# Minibinder mutations against a Paenibacillus metallophosphoesterase

The target is a metallophosphoesterase from Paenibacillus, possibly a single domain of it.

Target sequence: MKLETILQDVHYIQQEGHVVSDMNGDKVMMSIQSGKYYNLGRTGGRIWELLADGNTISEIVNILSAEYSIDQSTCGQQVELFMNSLLKEGLIKQKED

Starting binder: MSEEELLKKIKDPESAEKIARELFMGSRPKGGDEFIDLYPLGRIKNPELRELLIKALIRIEEKNKKEKKSQ

Folding the sequences together gives this model.
Amino acid sequence: MKLETILQDVHYIQQEGHVVSDMNGDKVMMSIQSGKYYNLGRTGGRIWELLADGNTISEIVNILSAEYSIDQSTCGQQVELFMNSLLKEGLIKQKED
Amino acid sequence: MSEEELLKKIKDPESAEKIARELFMGSRPKGGDEFIDLYPLGRIKNPELRELLIKALIRIEEKNKKEKKSQ
Repeated sequence: MKLETILQDVHYIQQEGHVVSDMNGDKVMMSIQSGKYYNLGRTGGRIWELLADGNTISEIVNILSAEYSIDQSTCGQQVELFMNSLLKEGLIKQKED
Repeated sequence: MSEEELLKKIKDPESAEKIARELFMGSRPKGGDEFIDLYPLGRIKNPELRELLIKALIRIEEKNKKEKKSQ
């Protein structure tokens, strides 16, 4: 089984319509329209922040691997899974040109 | 706990913030987690409760921004 795949050269950006807050270092959010609610965690919250103005997965991986001193292959796999989850939940979208 | 029970517990902004924290933080695994995971926690179906919790989150974030500014 294959999850929806984040495209390498596409900029993704936060979807509007959610209220977010930091709770004990975690990023949490609730959809205004649906009432669905989430905890993104600390690292996931950082990824969310990096999507505020749009970004590619490669740039996010570069930033995170440097920040946490981890190899890019491991970081890339984890970021891809997380971003696929965000896409599946409708929390991010492809940024318009 | 049912959404009706949660509504009964919300009497003021402080109790709404307490309920919000319990909902968002009660299910998160603790410890040194090496995986980056999205934790879908649930859905608030009752519109009155949803609005109260959204307002609570906004108040929590406003307080967070004040603490950051003062640091």

Nothing here is measured in the lab: all structures and outcomes are computed predictions.

## R21F + M25N + L41I + E61K

R21F + M25N + L41I + E61K ranks far below the starting design, which serves as the template. In the template, binder R21 and M25 in helix 2 touch target M23, strand residue L41 pairs with target Y37, and E61 in helix 3 hydrogen-bonds to target S21 and D22. The variant cannot be placed reliably, so the cause is unresolved.

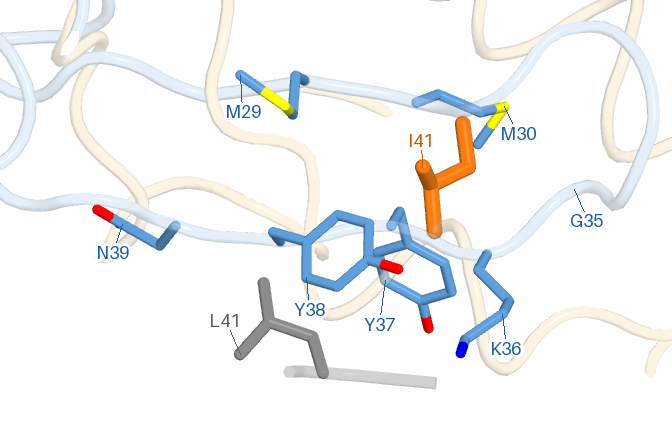
L41I is overlaid on the template pose near target Y37, Y38 and N39, with the old side chain gray, the new one orange and the target blue. Throughout, dashed lines are the polar contacts of just the one model drawn; only those that persist from model to model count as bonds in the text.

## L53F + I54Y

L53F + I54Y is predicted to impair binding. Both helix 3 residues originally rest on target M30. F53 only grazes it, while Y54 keeps target V19 and I32 but loses M30. Aromatic rings may fit this hydrophobic patch less well than aliphatic side chains.

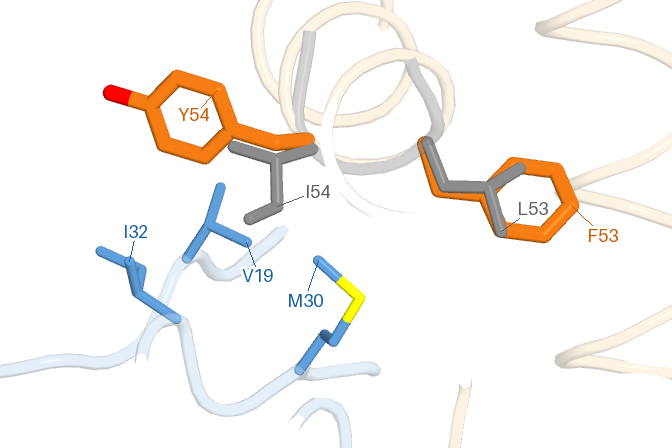
L53F and I54Y are shown with target V19, M30 and I32.

## R28M + E34A

The predicted effect of R28M + E34A is strongly negative. In the template's loop, R28 forms a salt bridge with target D26, and the backbone of E34 hydrogen-bonds to target Q78. Methionine cannot supply that charge pairing, a plausible cause, although no dependable pose emerges to confirm it.

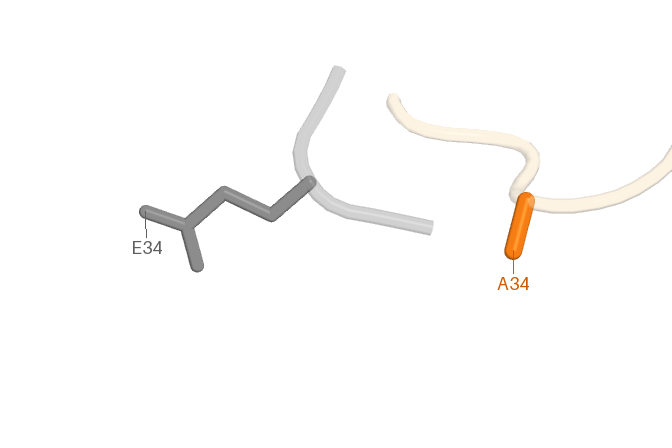
E34A is overlaid on the template pose, with no target residue near enough to draw.

## L23A + Y39V

L23A + Y39V leaves the ranking about the same. Binder position 23, in helix 2, only brushes target Y37 before and after. In the strand, V39 loses the backbone pairing and packing that Y39 has with target N39, suggesting that this pairing is dispensable.

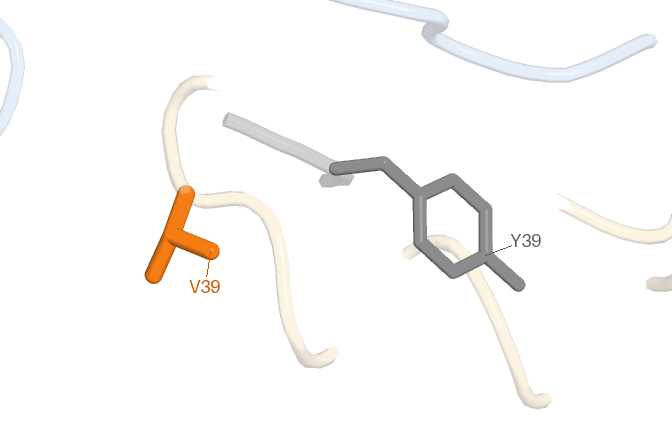
Y39V is shown with the old binder overlaid on the new pose and no target residue in range.

## R21F + I54T + L57Y + E61D

R21F + I54T + L57Y + E61D ranks much lower and yields no trustworthy pose. Besides replacing the arginine beside target M23, it remodels helix 3, where I54 and L57 cover target V19 and E61 reaches target S21. Polar threonine and bulky tyrosine may suit the V19 patch poorly.

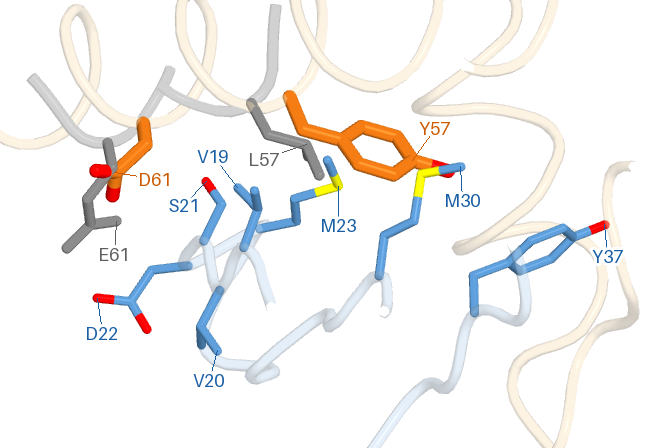
L57Y and E61D are shown near target V19, S21, D22 and M30.

## R21Y + L23I + Y39M + R43N

R21Y + L23I + Y39M + R43N has a neutral predicted effect. Y21 keeps the contact with target M23, and I23 settles against target Y37. In the strand, M39 loses target N39, while N43 retains target K36 but gives up S34 and G35. Gains and losses may cancel.

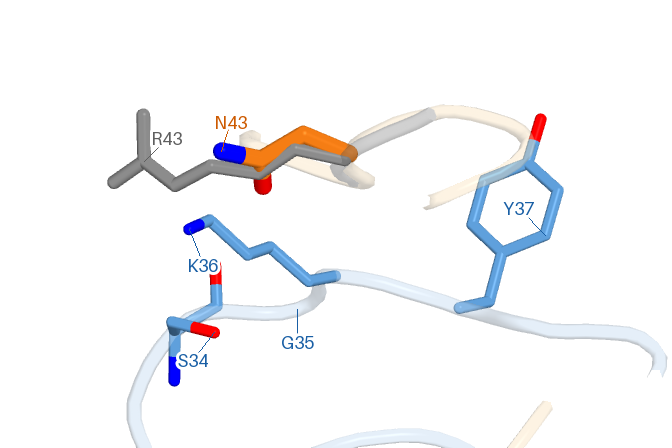
R43N is shown with target S34, G35, K36 and Y37.

## R28Y + G42V + R50L + E61N

R28Y + G42V + R50L + E61N is predicted to impair binding severely. Y28 loses the salt bridge to target D26. In helix 3, L50 trades hydrogen bonds to the target Q33 and S34 backbone for packing on M30, and N61 touches target S21 without bonding. Strand residue V42 still pairs with target Y37, but binder F24 in helix 2 loses target M29, M30 and Y37.

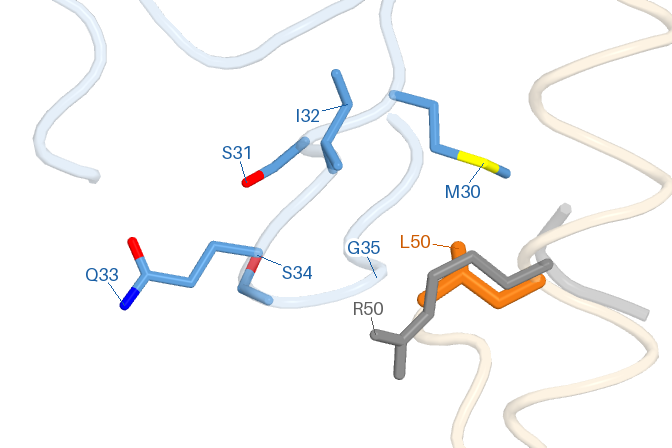
R50L is shown beside target residues M30 through G35.

## F24Y + L38I + R50Q + E61D

F24Y + L38I + R50Q + E61D ranks level with the template. Y24 keeps most of the phenylalanine's site, including target M23, V28, Y37 and Y38, and hydrogen-bonds to the target M29 backbone. Loop residue I38 holds target L40 and F82, though it loses L86, E89 and L91. Q50 bonds to the backbone of target S31 and I32, and D61 to target S21. Preserving each position's hydrophobic or polar character probably explains the tolerance.

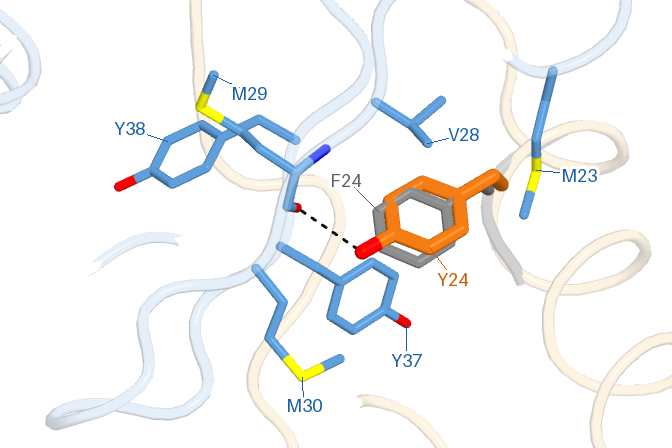
F24Y is shown among target M23, V28, M29, M30, Y37 and Y38.

## F24L + R50Y

With F24L + R50Y, the predicted effect is negative. The smaller L24 loses target M29, M30 and Y38, while Y50 gains packing and backbone hydrogen bonds around target S31 and I32. A less filled site at binder position 24 may outweigh those gains, but neither mutation is tested alone.

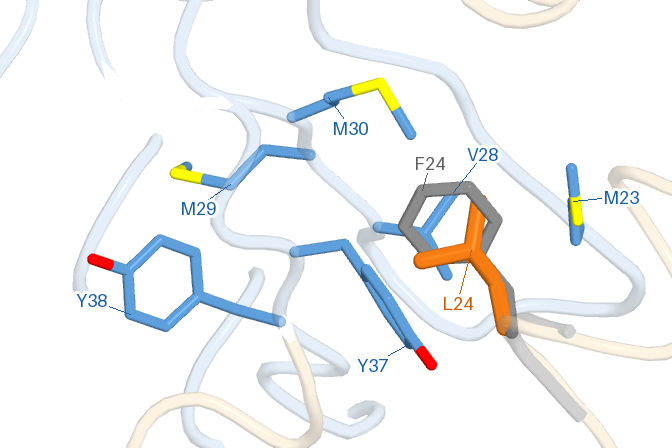
F24L is shown with target M23, V28, M29, M30, Y37 and Y38.

## F24M + I36A

F24M + I36A makes little difference to the ranking. M24 loses target M29 and Y38 but, unlike leucine, still reaches M30, perhaps through its length and flexibility. In the loop, A36 keeps target T43 and F82 and gives up I47 and Q78. New contacts from binder L23 to target Y37 and binder I58 to target V19 may compensate.

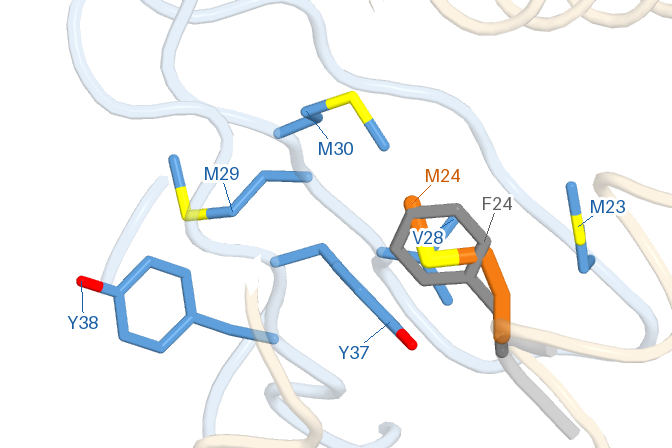
F24M is shown amid target M23, V28, M29, M30, Y37 and Y38.

## R21L + R28N + E34D + N64H

R21L + R28N + E34D + N64H ranks far lower, and its placement is uncertain. The replaced residues contact target M23, D26, Q78 and the D22 backbone, respectively. Losing the positive charge opposite target D26 is again a candidate explanation.

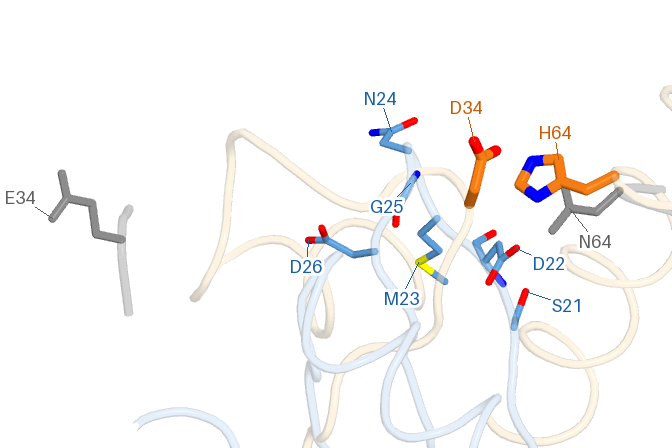
N64H and E34D are overlaid on the template pose, with target S21 through D26 drawn.

## R28S + L53I + I58V + E61L

The predicted effect of R28S + L53I + I58V + E61L is sharply negative, with no credible pose. S28 cannot form the salt bridge to target D26, and L61 has no polar side chain for target S21. The helix 3 mutations near target M30 (L53I) and V19 (I58V) look milder but cannot be judged separately.

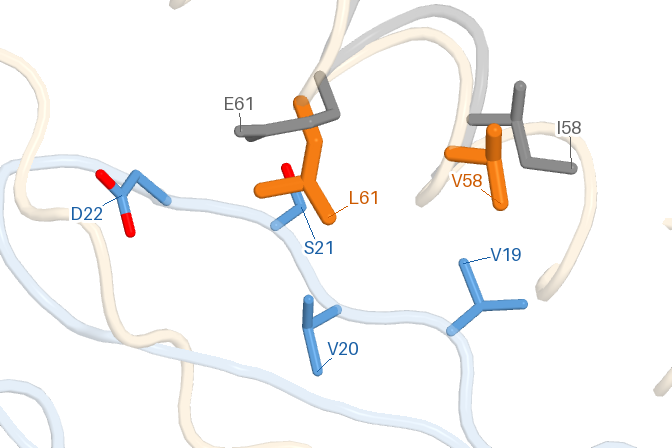
E61L and I58V are overlaid on the template pose beside target V19 through D22.

## F24H + M25I + L38K + Y39W

F24H + M25I + L38K + Y39W is predicted to impair binding greatly. H24 hydrogen-bonds to target D26 and N39 but leaves M29, M30, Y37 and Y38. Neither I25 nor K38 keeps a stable contact. W39 abandons its pairing with target N39 and takes over the former L38 pocket around target L40, F82 and L86, suggesting that this greasy site rejects a charge.

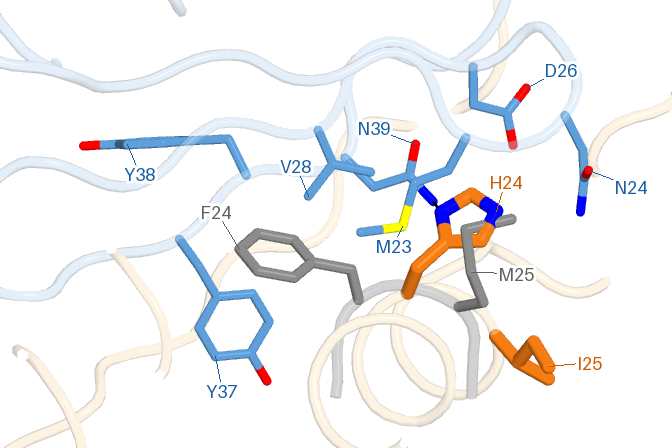
F24H and M25I are shown near target M23, D26, V28 and N39.

## F24N + P40T + G42K + E61Y

F24N + P40T + G42K + E61Y ranks much lower and cannot be positioned with confidence. Small, polar asparagine is probably a poor replacement for the F24 ring. The other mutations alter the strand where P40 and G42 meet target Y38 and Y37, and remove the carboxylate beside target S21.

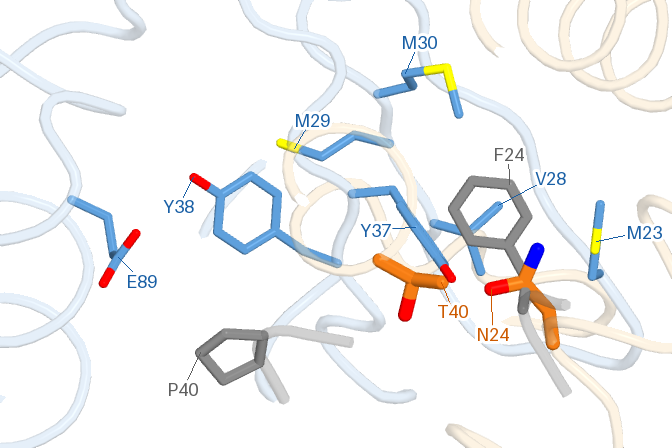
F24N and P40T are overlaid on the template pose near target M23, V28, Y37, Y38 and E89.

## R28L + G42V

R28L + G42V has a large negative predicted effect. L28 exchanges the salt bridge to target D26 for packing on target N39. V42 keeps its backbone bond to target Y37 and adds side-chain contact, yet binder F24 loses target M29 and binder L38 loses target L86. The missing charge, crowding at the strand, or both could be responsible.

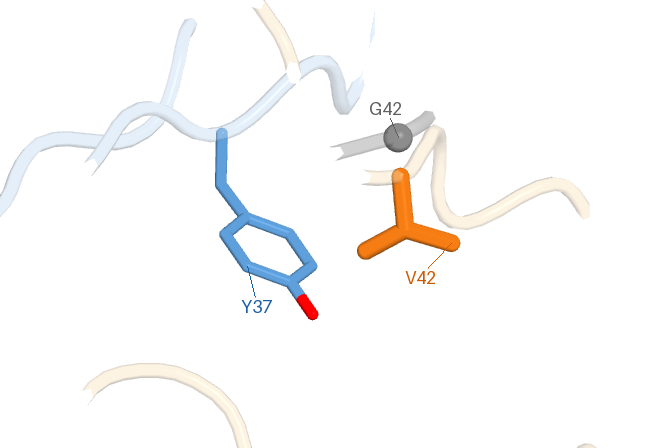
G42V is shown against target Y37.

## R21Y + L57I

R21Y + L57I ranks higher and becomes the template. Y21 stays on target M23 and adds packing and a hydrogen bond to target N24. I57 covers target M30 as well as V19, although binder I54 loses M30. Binder L23 and I58 also settle onto target Y37 and V19, respectively. Better hydrophobic coverage may explain the gain, but R21Y also appears in a neutral variant and cannot take the credit alone.

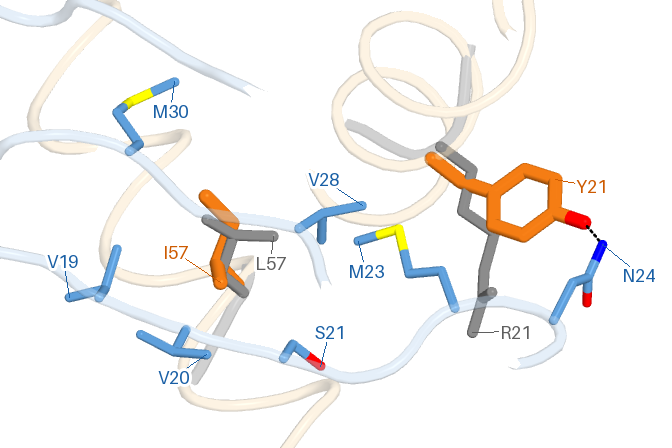
R21Y and L57I are shown with target V19, M23, N24 and M30.

## M25F + I36A + L38E + N64R

M25F + I36A + L38E + N64R ranks far below the new template, without a reliable pose. I36A is tolerated in an earlier variant, whereas L38E aims a negative charge at the hydrophobic pocket around target F82 and is the likelier cause. Changes beside target M23 (M25F) and S21 and D22 (N64R) may contribute.

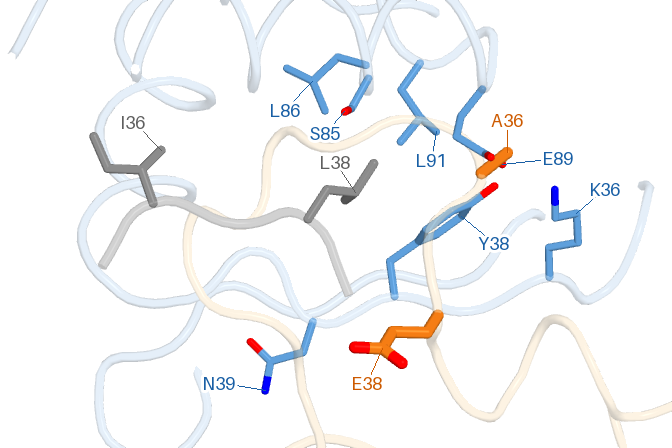
L38E and I36A are overlaid on the template pose near target Y38, S85, L86 and L91.

## F24L + D33E + G42N + I57V

F24L + D33E + G42N + I57V is predicted to impair binding markedly and gives no convincing pose. Loop residue D33 has no lasting target contact to lose. The other mutations shrink the hydrophobic side chains near target M30 and add bulk opposite target Y37, either of which could loosen the fit.

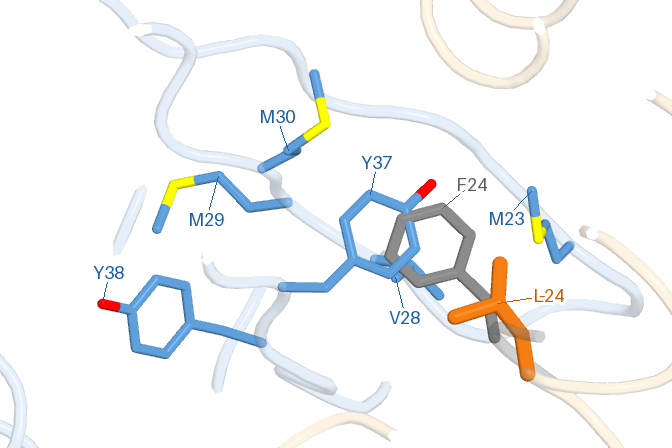
F24L is shown alongside target M23, V28, M29, M30, Y37 and Y38.

## M25I + I36L + P40V + R43E

M25I + I36L + P40V + R43E is predicted to improve binding and is carried forward. I25 keeps target M23. L36 adds target I47 and V79 to its contacts with T43, Q78 and F82, and V40 touches target E89 as well as Y38. E43 loses the bond to the target S34 backbone but stays against K36, whose charge it may complement. Fuller packing is a plausible explanation, though no mutation is isolated.

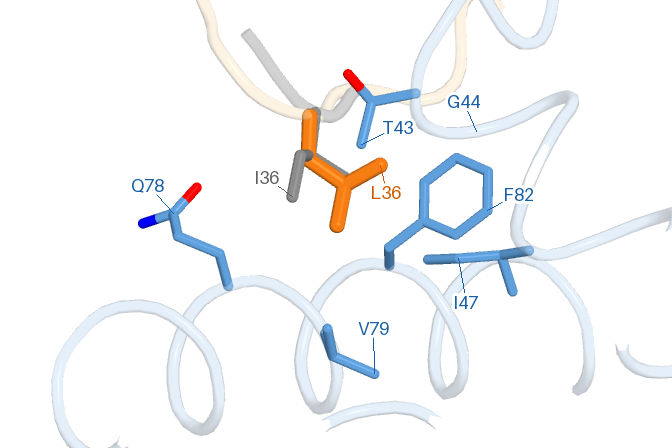
I36L is shown with target T43, I47, Q78, V79 and F82.

## Final design and target preferences

The best design carries R21Y + M25I + I36L + P40V + R43E + L57I and ranks above the start, with a confidently predicted interface. Its Y21 retains target M23 but no longer contacts N24.

Final binder: MSEEELLKKIKDPESAEKIAYELFIGSRPKGGDEFLDLYVLGEIKNPELRELLIKAIIRIEEKNKKEKKSQ

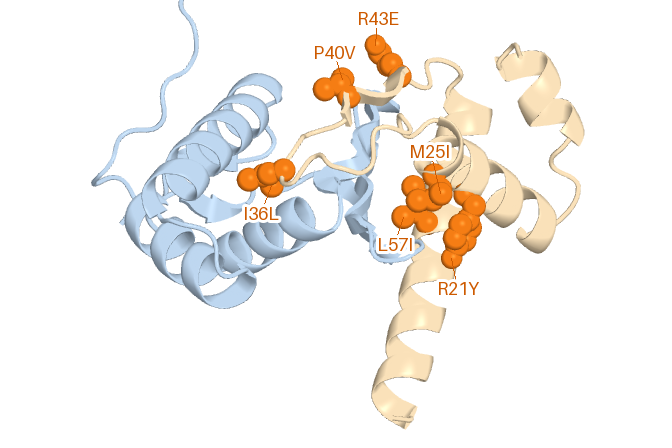
The final complex shows the target in pale blue, the binder in pale orange and the mutated side chains as orange spheres.

The predictions favor hydrophobic anchors around a paired strand. Binder position 24 suits phenylalanine, with tyrosine or methionine tolerated, against target M23, V28 and Y37. Leucines at binder positions 36 and 38 cover the surface around target F82, and aliphatic residues at 53, 54 and 57 cover target V19 and M30. The backbone of binder L41, G42 and I44 pairs with target Y37 and G35.

Polar residues complete the interface: binder R28 faces target D26, R50 bonds to the target Q33 and S34 backbone, and E61 and N64 engage target S21 and D22. Aspartate is tolerated at binder position 61, while positions 23, 39 and 43 accept varied side chains.

The predictions disfavor replacing binder R28 or G42, placing a charge at 38, using leucine or small polar residues at 24, and pairing aromatics at 53 and 54. These mutations always occur alongside others, so their individual effects remain inferences.